Researcher: The target is a response regulator transcription factor from Phocaeicola plebeius, possibly a single domain of it: MLKSADINELTLAIQTILKGGQYLCKRFKTILNRMQTEEQIKEQLTLREMEVLQAIAKGFNTREIADLLHVSNNTIETHRKSLMSKLEARNAVDLVLKAINLGIIPLDSK

The starting nanobody, numbered sequentially along its chain, is: QVQLQESGGGLVQAGGSLRLSCAASGNPDSLRVMGWYRQAPGKEREFVAAINRRGSILYADSVKGRFTISRDNAKNTVYLQMNSLKPEDTAVYYCASGASHYWGQGTQVTVSS

Modelled complex:
């Protein structure tokens, strides 16, 4: 015969299991959506944009990247703006962090 | 107004090593980034490695782990240590600075099998 305290404990355990199961399903769906978004972003980056991003992550500034890629400073700034738009970044630090989180560049920036 | 002089090329067996040097002079703004490019017969010139004054480095994927670029800012000299050389590394190696406006004469590297 279950006491009222035992019924309350059983009810809480069931609610905890159901809540945990719903939480795991949401986490799994979130992970899958993130993986799909990462693939879409990688497909949208041009080869030149990838080169600029890799140089930014290695610590090259705009003038140095322009020297490296043999283009004007304005051309590099255009690529930086395009990268920030595609990765939804506010600035260069945010850009690099988002690129690392998306797996576009390695966590070890060296 | 930049002068670049490569040296250190030669003939080496596969698996061997060579060290290239590039002595540079000229406007410091044109020497912010220095690097190495190479051109094999019948191919376009391709990027190998670059280094800035602070020591930040970028490598082409084909040479990572085998090549090491370094720089002596006091001497305006850039080095490329090439280890574990393969026949596909055979090319003329060019030192470069600025927006490709300045190139050296090139130094031949030949890797025999």
């Amino acid at each position: 015969m279950l006491k009222s305290a035992d019924i309350n404990e059983l009810t809480l355990a069931i609610q905890t299991i159901l809540k945990g199961g719903q939480y795991l399903c949401k986490r799994f769906k979130t992970i899958l959506n993130r993986m799909q978004t990462e693939e879409q972003i990688k497909e949208q980056l041009t080869l030149r944009e990838m080169e600029v991003l890799q140089a930014i992550a290695k610590g090259f500034n705009t003038r140095e990247i322009a020297d490296l890629l043999h283009v004007s400073n304005n051309t590099i700034e255009t690529h930086r703006k395009s990268l920030m738009s595609k990765l939804e970044a506010r600035n260069a630090v945010d850009l690099v962090l988002k690129a690392i989180n998306l797996g576009i560049i390695p966590l070890d920036s060296k | 107004q930049v002068q670049l002089q490569e040296s250190g090329g030669g003939l080496v067996q596969a698996g061997g090593s060579l060290r290239l040097s590039c002595a540079a002079s000229g406007n410091p703004d044109s020497l912010r980034v220095m690097g190495w490019y190479r051109q094999a017969p019948g191919k376009e010139r391709e990027f190998v490695a670059a280094i800035n004054r602070r020591g930040s480095i970028l490598y082409a994927d084909s040479v990572k782990g085998r090549f090491t670029i370094s720089r002596d800012n006091a001497k305006n000299t850039v080095y490329l240590q090439m280890n574990s050389l393969k026949p596909e590394d055979t090319a003329v190696y060019y030192c470069a600075s600025g927006a490709s406006h300045y190139w050296g004469q090139g130094t031949q590297v030949t890797v025999s099998s």

Modeller: Every structure and outcome here is a computed prediction, not a laboratory measurement.

Researcher: What does S56N/I57T do in the binder's CDR2?

Modeller: It comes out ahead in the prediction and becomes the reference. Asn56 keeps serine's hydrogen bond to the target's Lys58 backbone and its contact with Phe60, while also reaching Gly59. Position 57 only grazes the target either way. The wider contact may help, though neither substitution is tested alone.

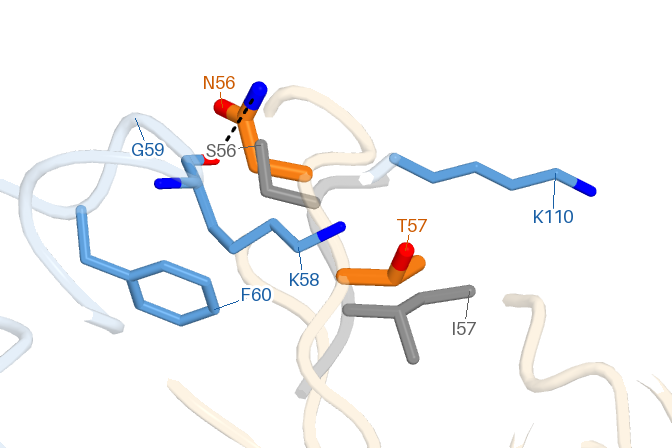
S56N/I57T near target Lys58, Gly59 and Phe60, with old side chains gray, new ones orange and target residues blue. Throughout, dashed lines are the polar contacts of just the one model drawn; the discussion ignores those that don't recur across predictions.

Researcher: And V33A/A99S, in CDR1 and CDR3?

Modeller: The predicted effect is negative, so the reference stays. Ala33 retains target Glu64 but loses valine's contacts with Phe60 and Asp67, and Ser99 only brushes Asp67. Binder Ala50 gains contacts, but Asn56 and His101 lose hydrogen bonds to the target.

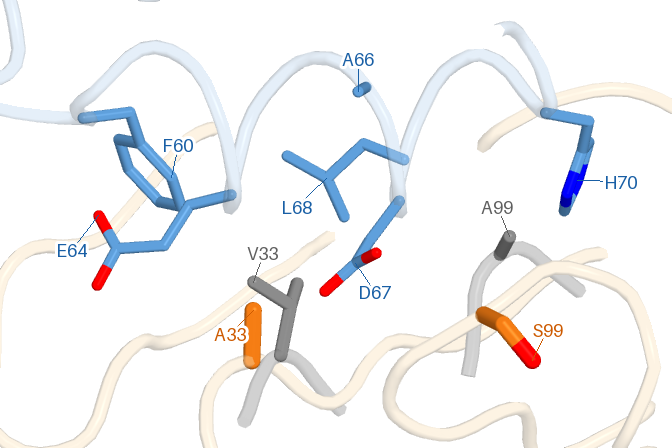
V33A/A99S beside target Phe60, Glu64 and Asp67.

Researcher: What about A99P/H101S in CDR3?

Modeller: That is predicted to be neutral and is not kept. Pro99 touches target Asp67 more lightly than alanine, and Ser101 gives up histidine's hydrogen bond to target His70, suggesting that bond is dispensable.

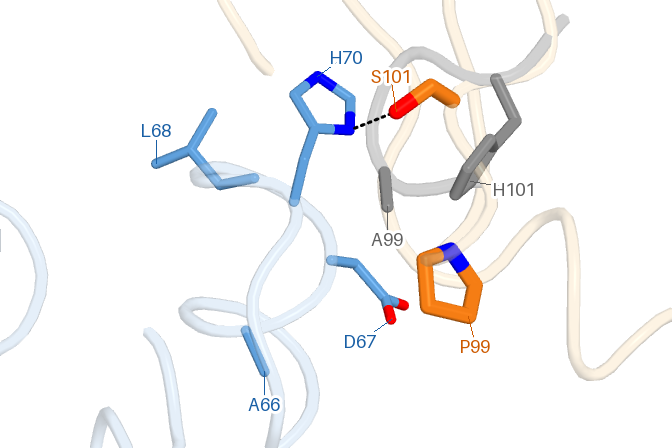
A99P/H101S near target Asp67 and His70.

Researcher: How does V33A/M34I fare in CDR1?

Modeller: The modelled interface improves, making this the reference. Ala33 trades target Phe60 and Asp67 for Leu68, which Ile34 also skims. Binder Ala50 and Asn52 settle against Phe60, although the Asn56 and His101 hydrogen bonds go. Since V33A also appears in a losing pair, its partner seems to matter.

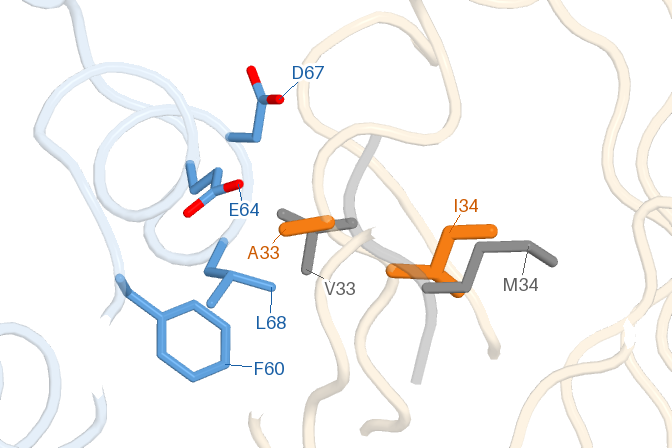
V33A/M34I with target Phe60, Glu64, Asp67 and Leu68.

Researcher: What happens with N56F/L58F in CDR2?

Modeller: It falls far behind in the prediction, with no reliable binding arrangement. In the reference, Asn56 and Leu58 both lie against target Phe60, with Leu58 also meeting Gln54, Ala55 and Lys58. The aromatic rings may be too bulky there.

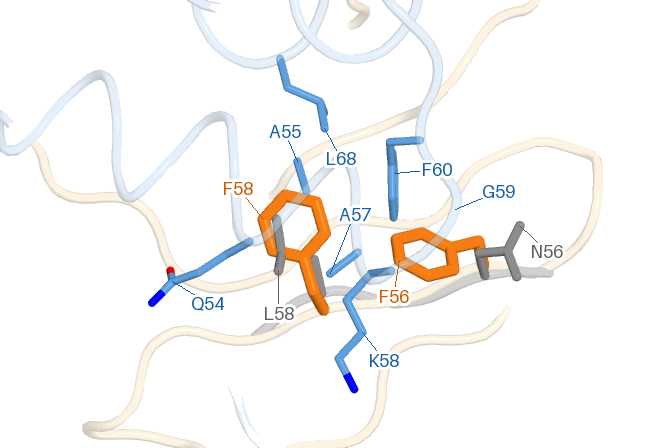
N56F/L58F overlaid on the earlier pose, near target Gln54, Lys58 and Phe60.

Researcher: And R32N/R54K/N56Y, across CDR1 and CDR2?

Modeller: The predicted effect is strongly negative, and the binder's placement becomes uncertain. The substitutions remove Arg32, which forms a salt bridge with target Asp67, and Arg54, which bridges to Glu64 and hydrogen-bonds to the Gly59 backbone. Lysine keeps the charge but lacks arginine's spread of hydrogen-bond donors. Any of the three changes could be responsible.

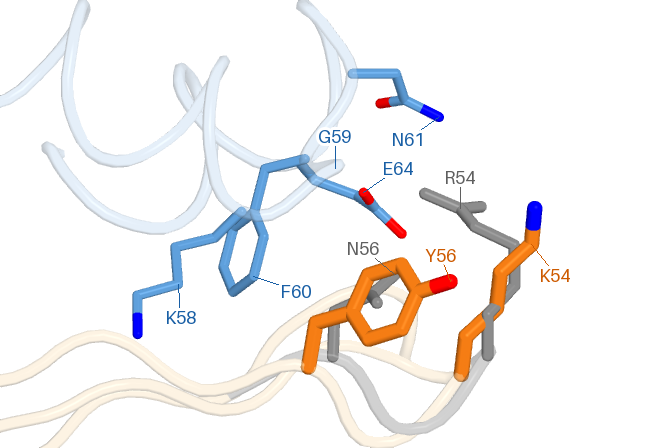
R54K and N56Y near target Gly59, Phe60 and Glu64.

Researcher: What does R32H/A99P give?

Modeller: The prediction is essentially unchanged, and so is the reference. His32 still rests against target Arg63, shedding both the Asp67 salt bridge and arginine's like-charge clash with Arg63, which may cancel out. Pro99 makes no lasting contact.

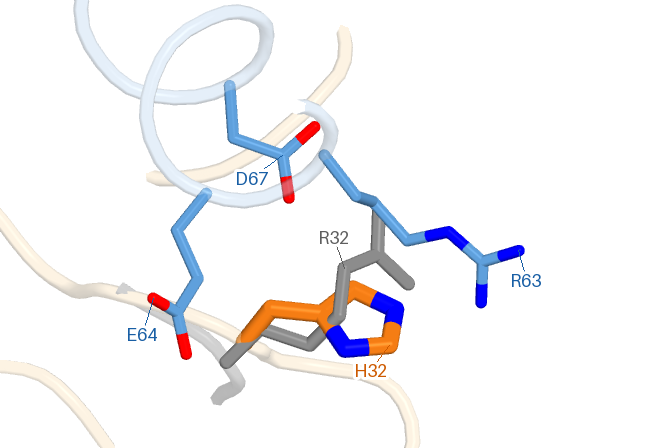
R32H beside target Arg63, Glu64 and Asp67.

Researcher: How about I34A/A96Y, in CDR1 and CDR3?

Modeller: It is expected to reduce affinity and is set aside. Tyr96 adds hydrogen bonds to target His70 and the Asp67 backbone, while Ala34 loses a faint touch on Leu68. Those contacts do not explain the decline; perhaps isoleucine supports the binder's own structure.

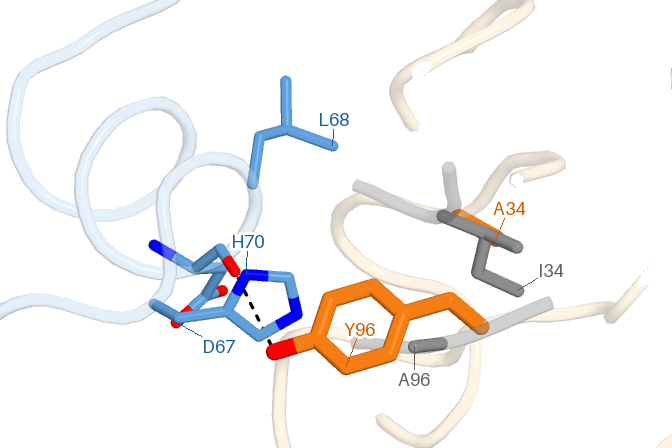
I34A/A96Y near target Asp67, Leu68 and His70.

Researcher: And R54I/T57I in CDR2?

Modeller: This is predicted to be highly deleterious, leaving no dependable complex. Ile54 can replace neither arginine's salt bridge to target Glu64 nor its hydrogen bond to Gly59. It is the likelier cause, since the starting design accommodates Ile57.

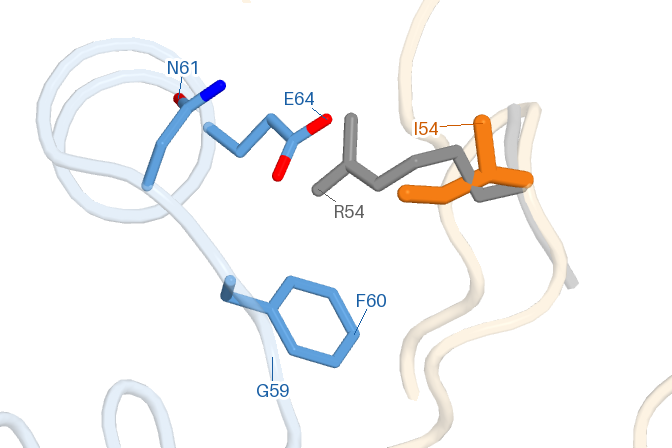
R54I overlaid on the earlier pose, near target Gly59 and Glu64.

Researcher: What comes of L31I/A99P, in CDR1 and CDR3?

Modeller: The pair is predicted to be beneficial and becomes the reference. Neither leucine nor isoleucine at 31 engages the target, and Pro99 adds only a glancing touch on target His70. With so little contact change, an effect on loop shape is possible but unproven.

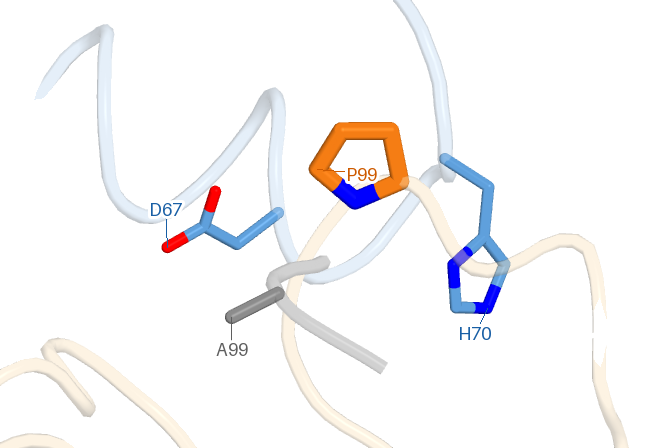
A99P near target Asp67 and His70, with the old binder overlaid on the new pose.

Researcher: What about T57F/G98D, in CDR2 and CDR3?

Modeller: The modelled interface deteriorates sharply. Gly98's backbone hydrogen-bonds to target Asp67 and His70; Asp98 loses those bonds and puts a negative charge beside Asp67. That probably matters more than position 57, which remains peripheral.

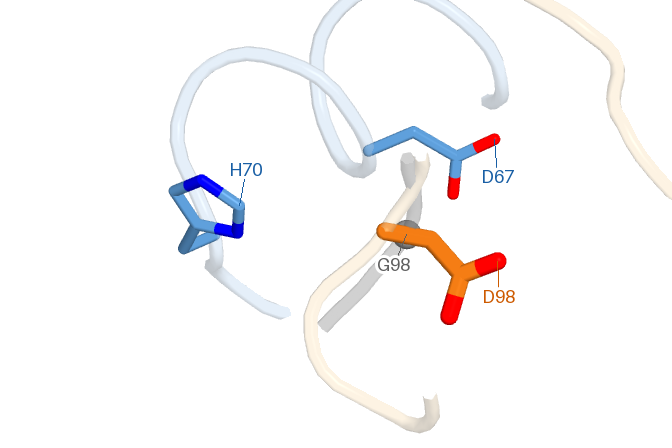
G98D beside target Asp67 and His70.

Researcher: And G35Q/R54S, in CDR1 and CDR2?

Modeller: It comes out far behind in the prediction, without a trustworthy placement. Serine is uncharged and probably too short to replace Arg54's links to target Glu64 and Gly59. Glutamine may also crowd the spot where Gly35 skims target Leu68.

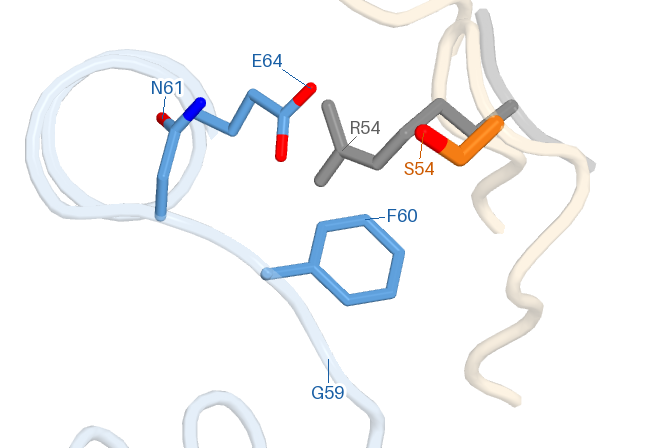
R54S near target Gly59 and Glu64.

Researcher: How does R32F/I34Y do in CDR1?

Modeller: It is expected to reduce affinity greatly. Phe32 loses the salt bridge but lies against target Arg63, Glu64 and Asp67, bonding to Asp67 through its backbone. Tyr34 grazes Leu68 as isoleucine does. The contacts offer no clear explanation, though tyrosine might fit poorly within the binder.

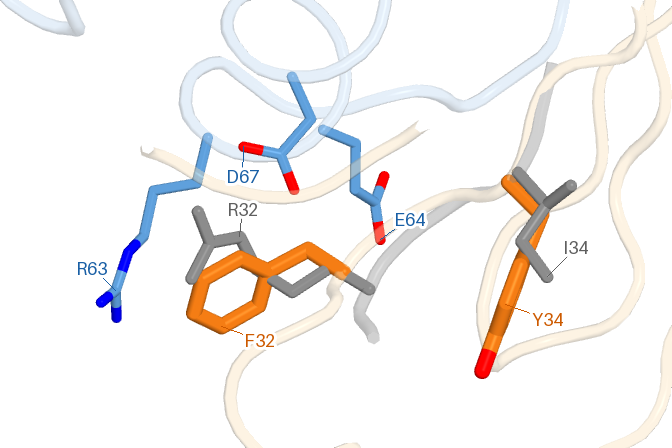
R32F/I34Y near target Arg63, Glu64 and Asp67.

Researcher: What of A33P/A50M/G98I, across all three CDRs?

Modeller: The predicted effect is severely negative, with no credible docking. Ala33 and Ala50 sit against target Leu68, and Gly98 brings its backbone up to Asp67 and His70. Larger residues could obstruct that approach, and proline lacks a backbone hydrogen-bond donor.

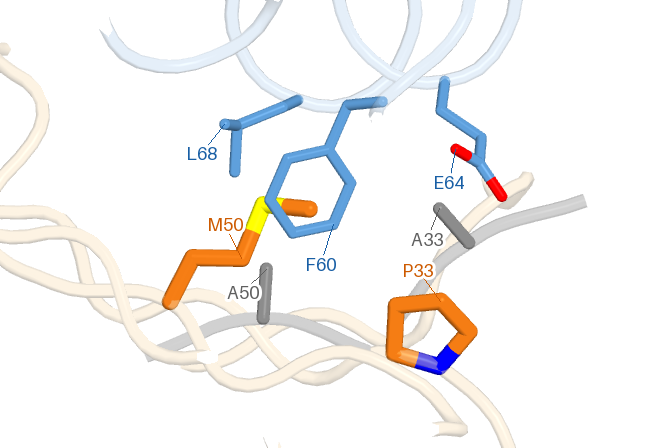
A33P and A50M near target Phe60, Glu64 and Leu68.

Researcher: And R54W/N56Y/L58W in CDR2?

Modeller: Again the variant trails badly in the prediction and finds no settled position. It removes Arg54's salt bridge to target Glu64 and brings large rings around Phe60, so lost charge pairing and crowding are both plausible causes.

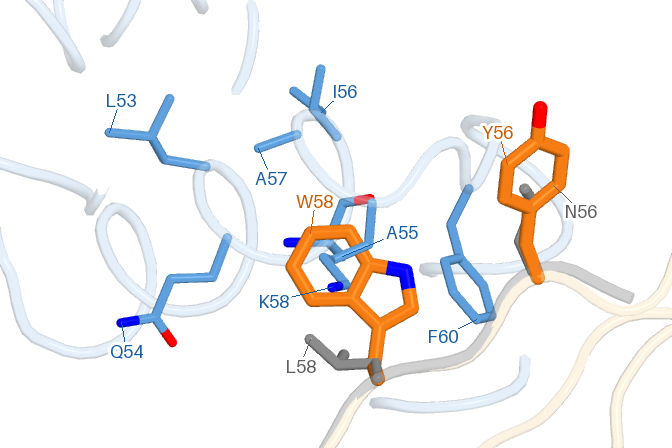
N56Y and L58W overlaid on the earlier pose, near target Gln54, Lys58 and Phe60.

Researcher: What does P28T/R32H/H101G do, in CDR1 and CDR3?

Modeller: It is expected to enhance affinity and becomes the reference. His32 nestles against target Arg63, Glu64 and Asp67 without arginine's charge repulsion. The backbones of His32 and Ala33 bond to Asp67, and Asn56 regains its bond to target Lys58. Position 28 stays off the interface, while Gly101 brushes His70. R32H was part of a neutral pair earlier, so it cannot take sole credit.

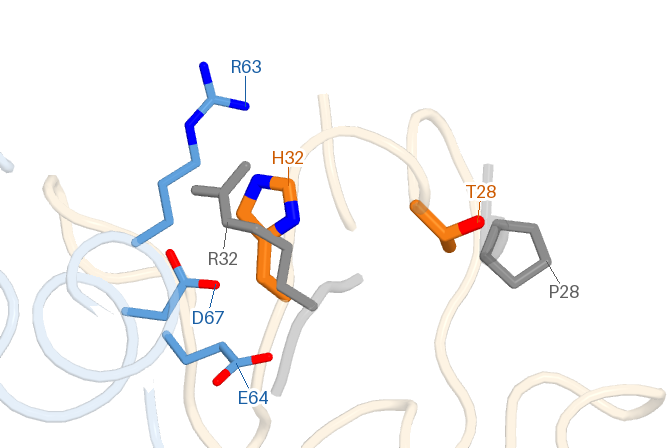
P28T and R32H, with target Arg63, Glu64 and Asp67.

Researcher: And A33V/I34M, restoring the starting residues in CDR1?

Modeller: The modelled interface deteriorates markedly. Val33 contacts target Asp67 but loses alanine's backbone hydrogen bond to it, His32 loses its own, and Met34 no longer reaches Leu68. The larger valine may hold the loop away from the helix.

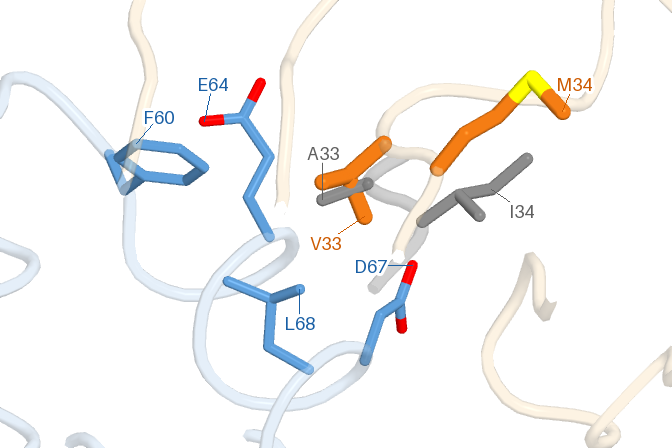
A33V/I34M near target Phe60, Glu64, Asp67 and Leu68.

Researcher: Which design is best overall?

Modeller: The one combining S56N/I57T, V33A/M34I, L31I/A99P and P28T/R32H/H101G comes out far ahead of the start, with a confidently predicted interface: QVQLQESGGGLVQAGGSLRLSCAASGNTDSIHAIGWYRQAPGKEREFVAAINRRGNTLYADSVKGRFTISRDNAKNTVYLQMNSLKPEDTAVYYCASGPSGYWGQGTQVTVSS

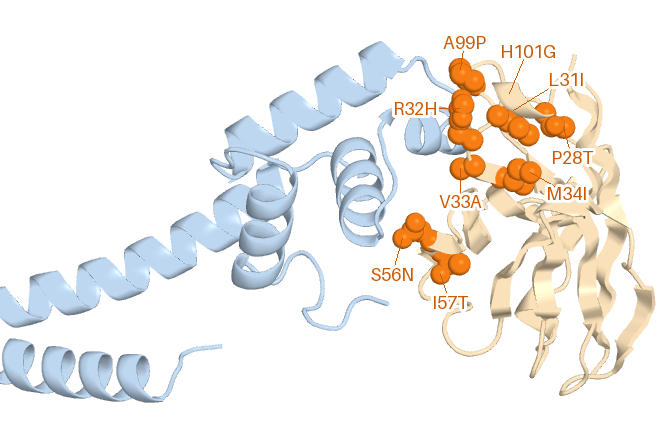
The final complex, with the target pale blue, the binder pale orange and side chains differing from the start as orange spheres.

Researcher: What does this target want from a binder?

Modeller: The predictions favor Arg54 pairing with target Glu64 and the Gly59 backbone, with Asn52 also bonding to Glu64. Around target Phe60 and Leu68, they favor modest side chains: Ala33, Ala50, Asn56 and Leu58, with Ile34 alongside. Target Asp67, His70 and Val71 are held through the binder's backbone at His32, Ala33, Gly98 and Pro99. Framework Tyr37 bonds to the target's Leu68 backbone, and Trp103 rests against His70.

Although substitutions always come in groups, the predictions argue against replacing Arg54, putting aromatics at 56 and 58, enlarging Gly98 or placing negative charge beside target Asp67. They favor a close fit that preserves the backbone hydrogen bonds.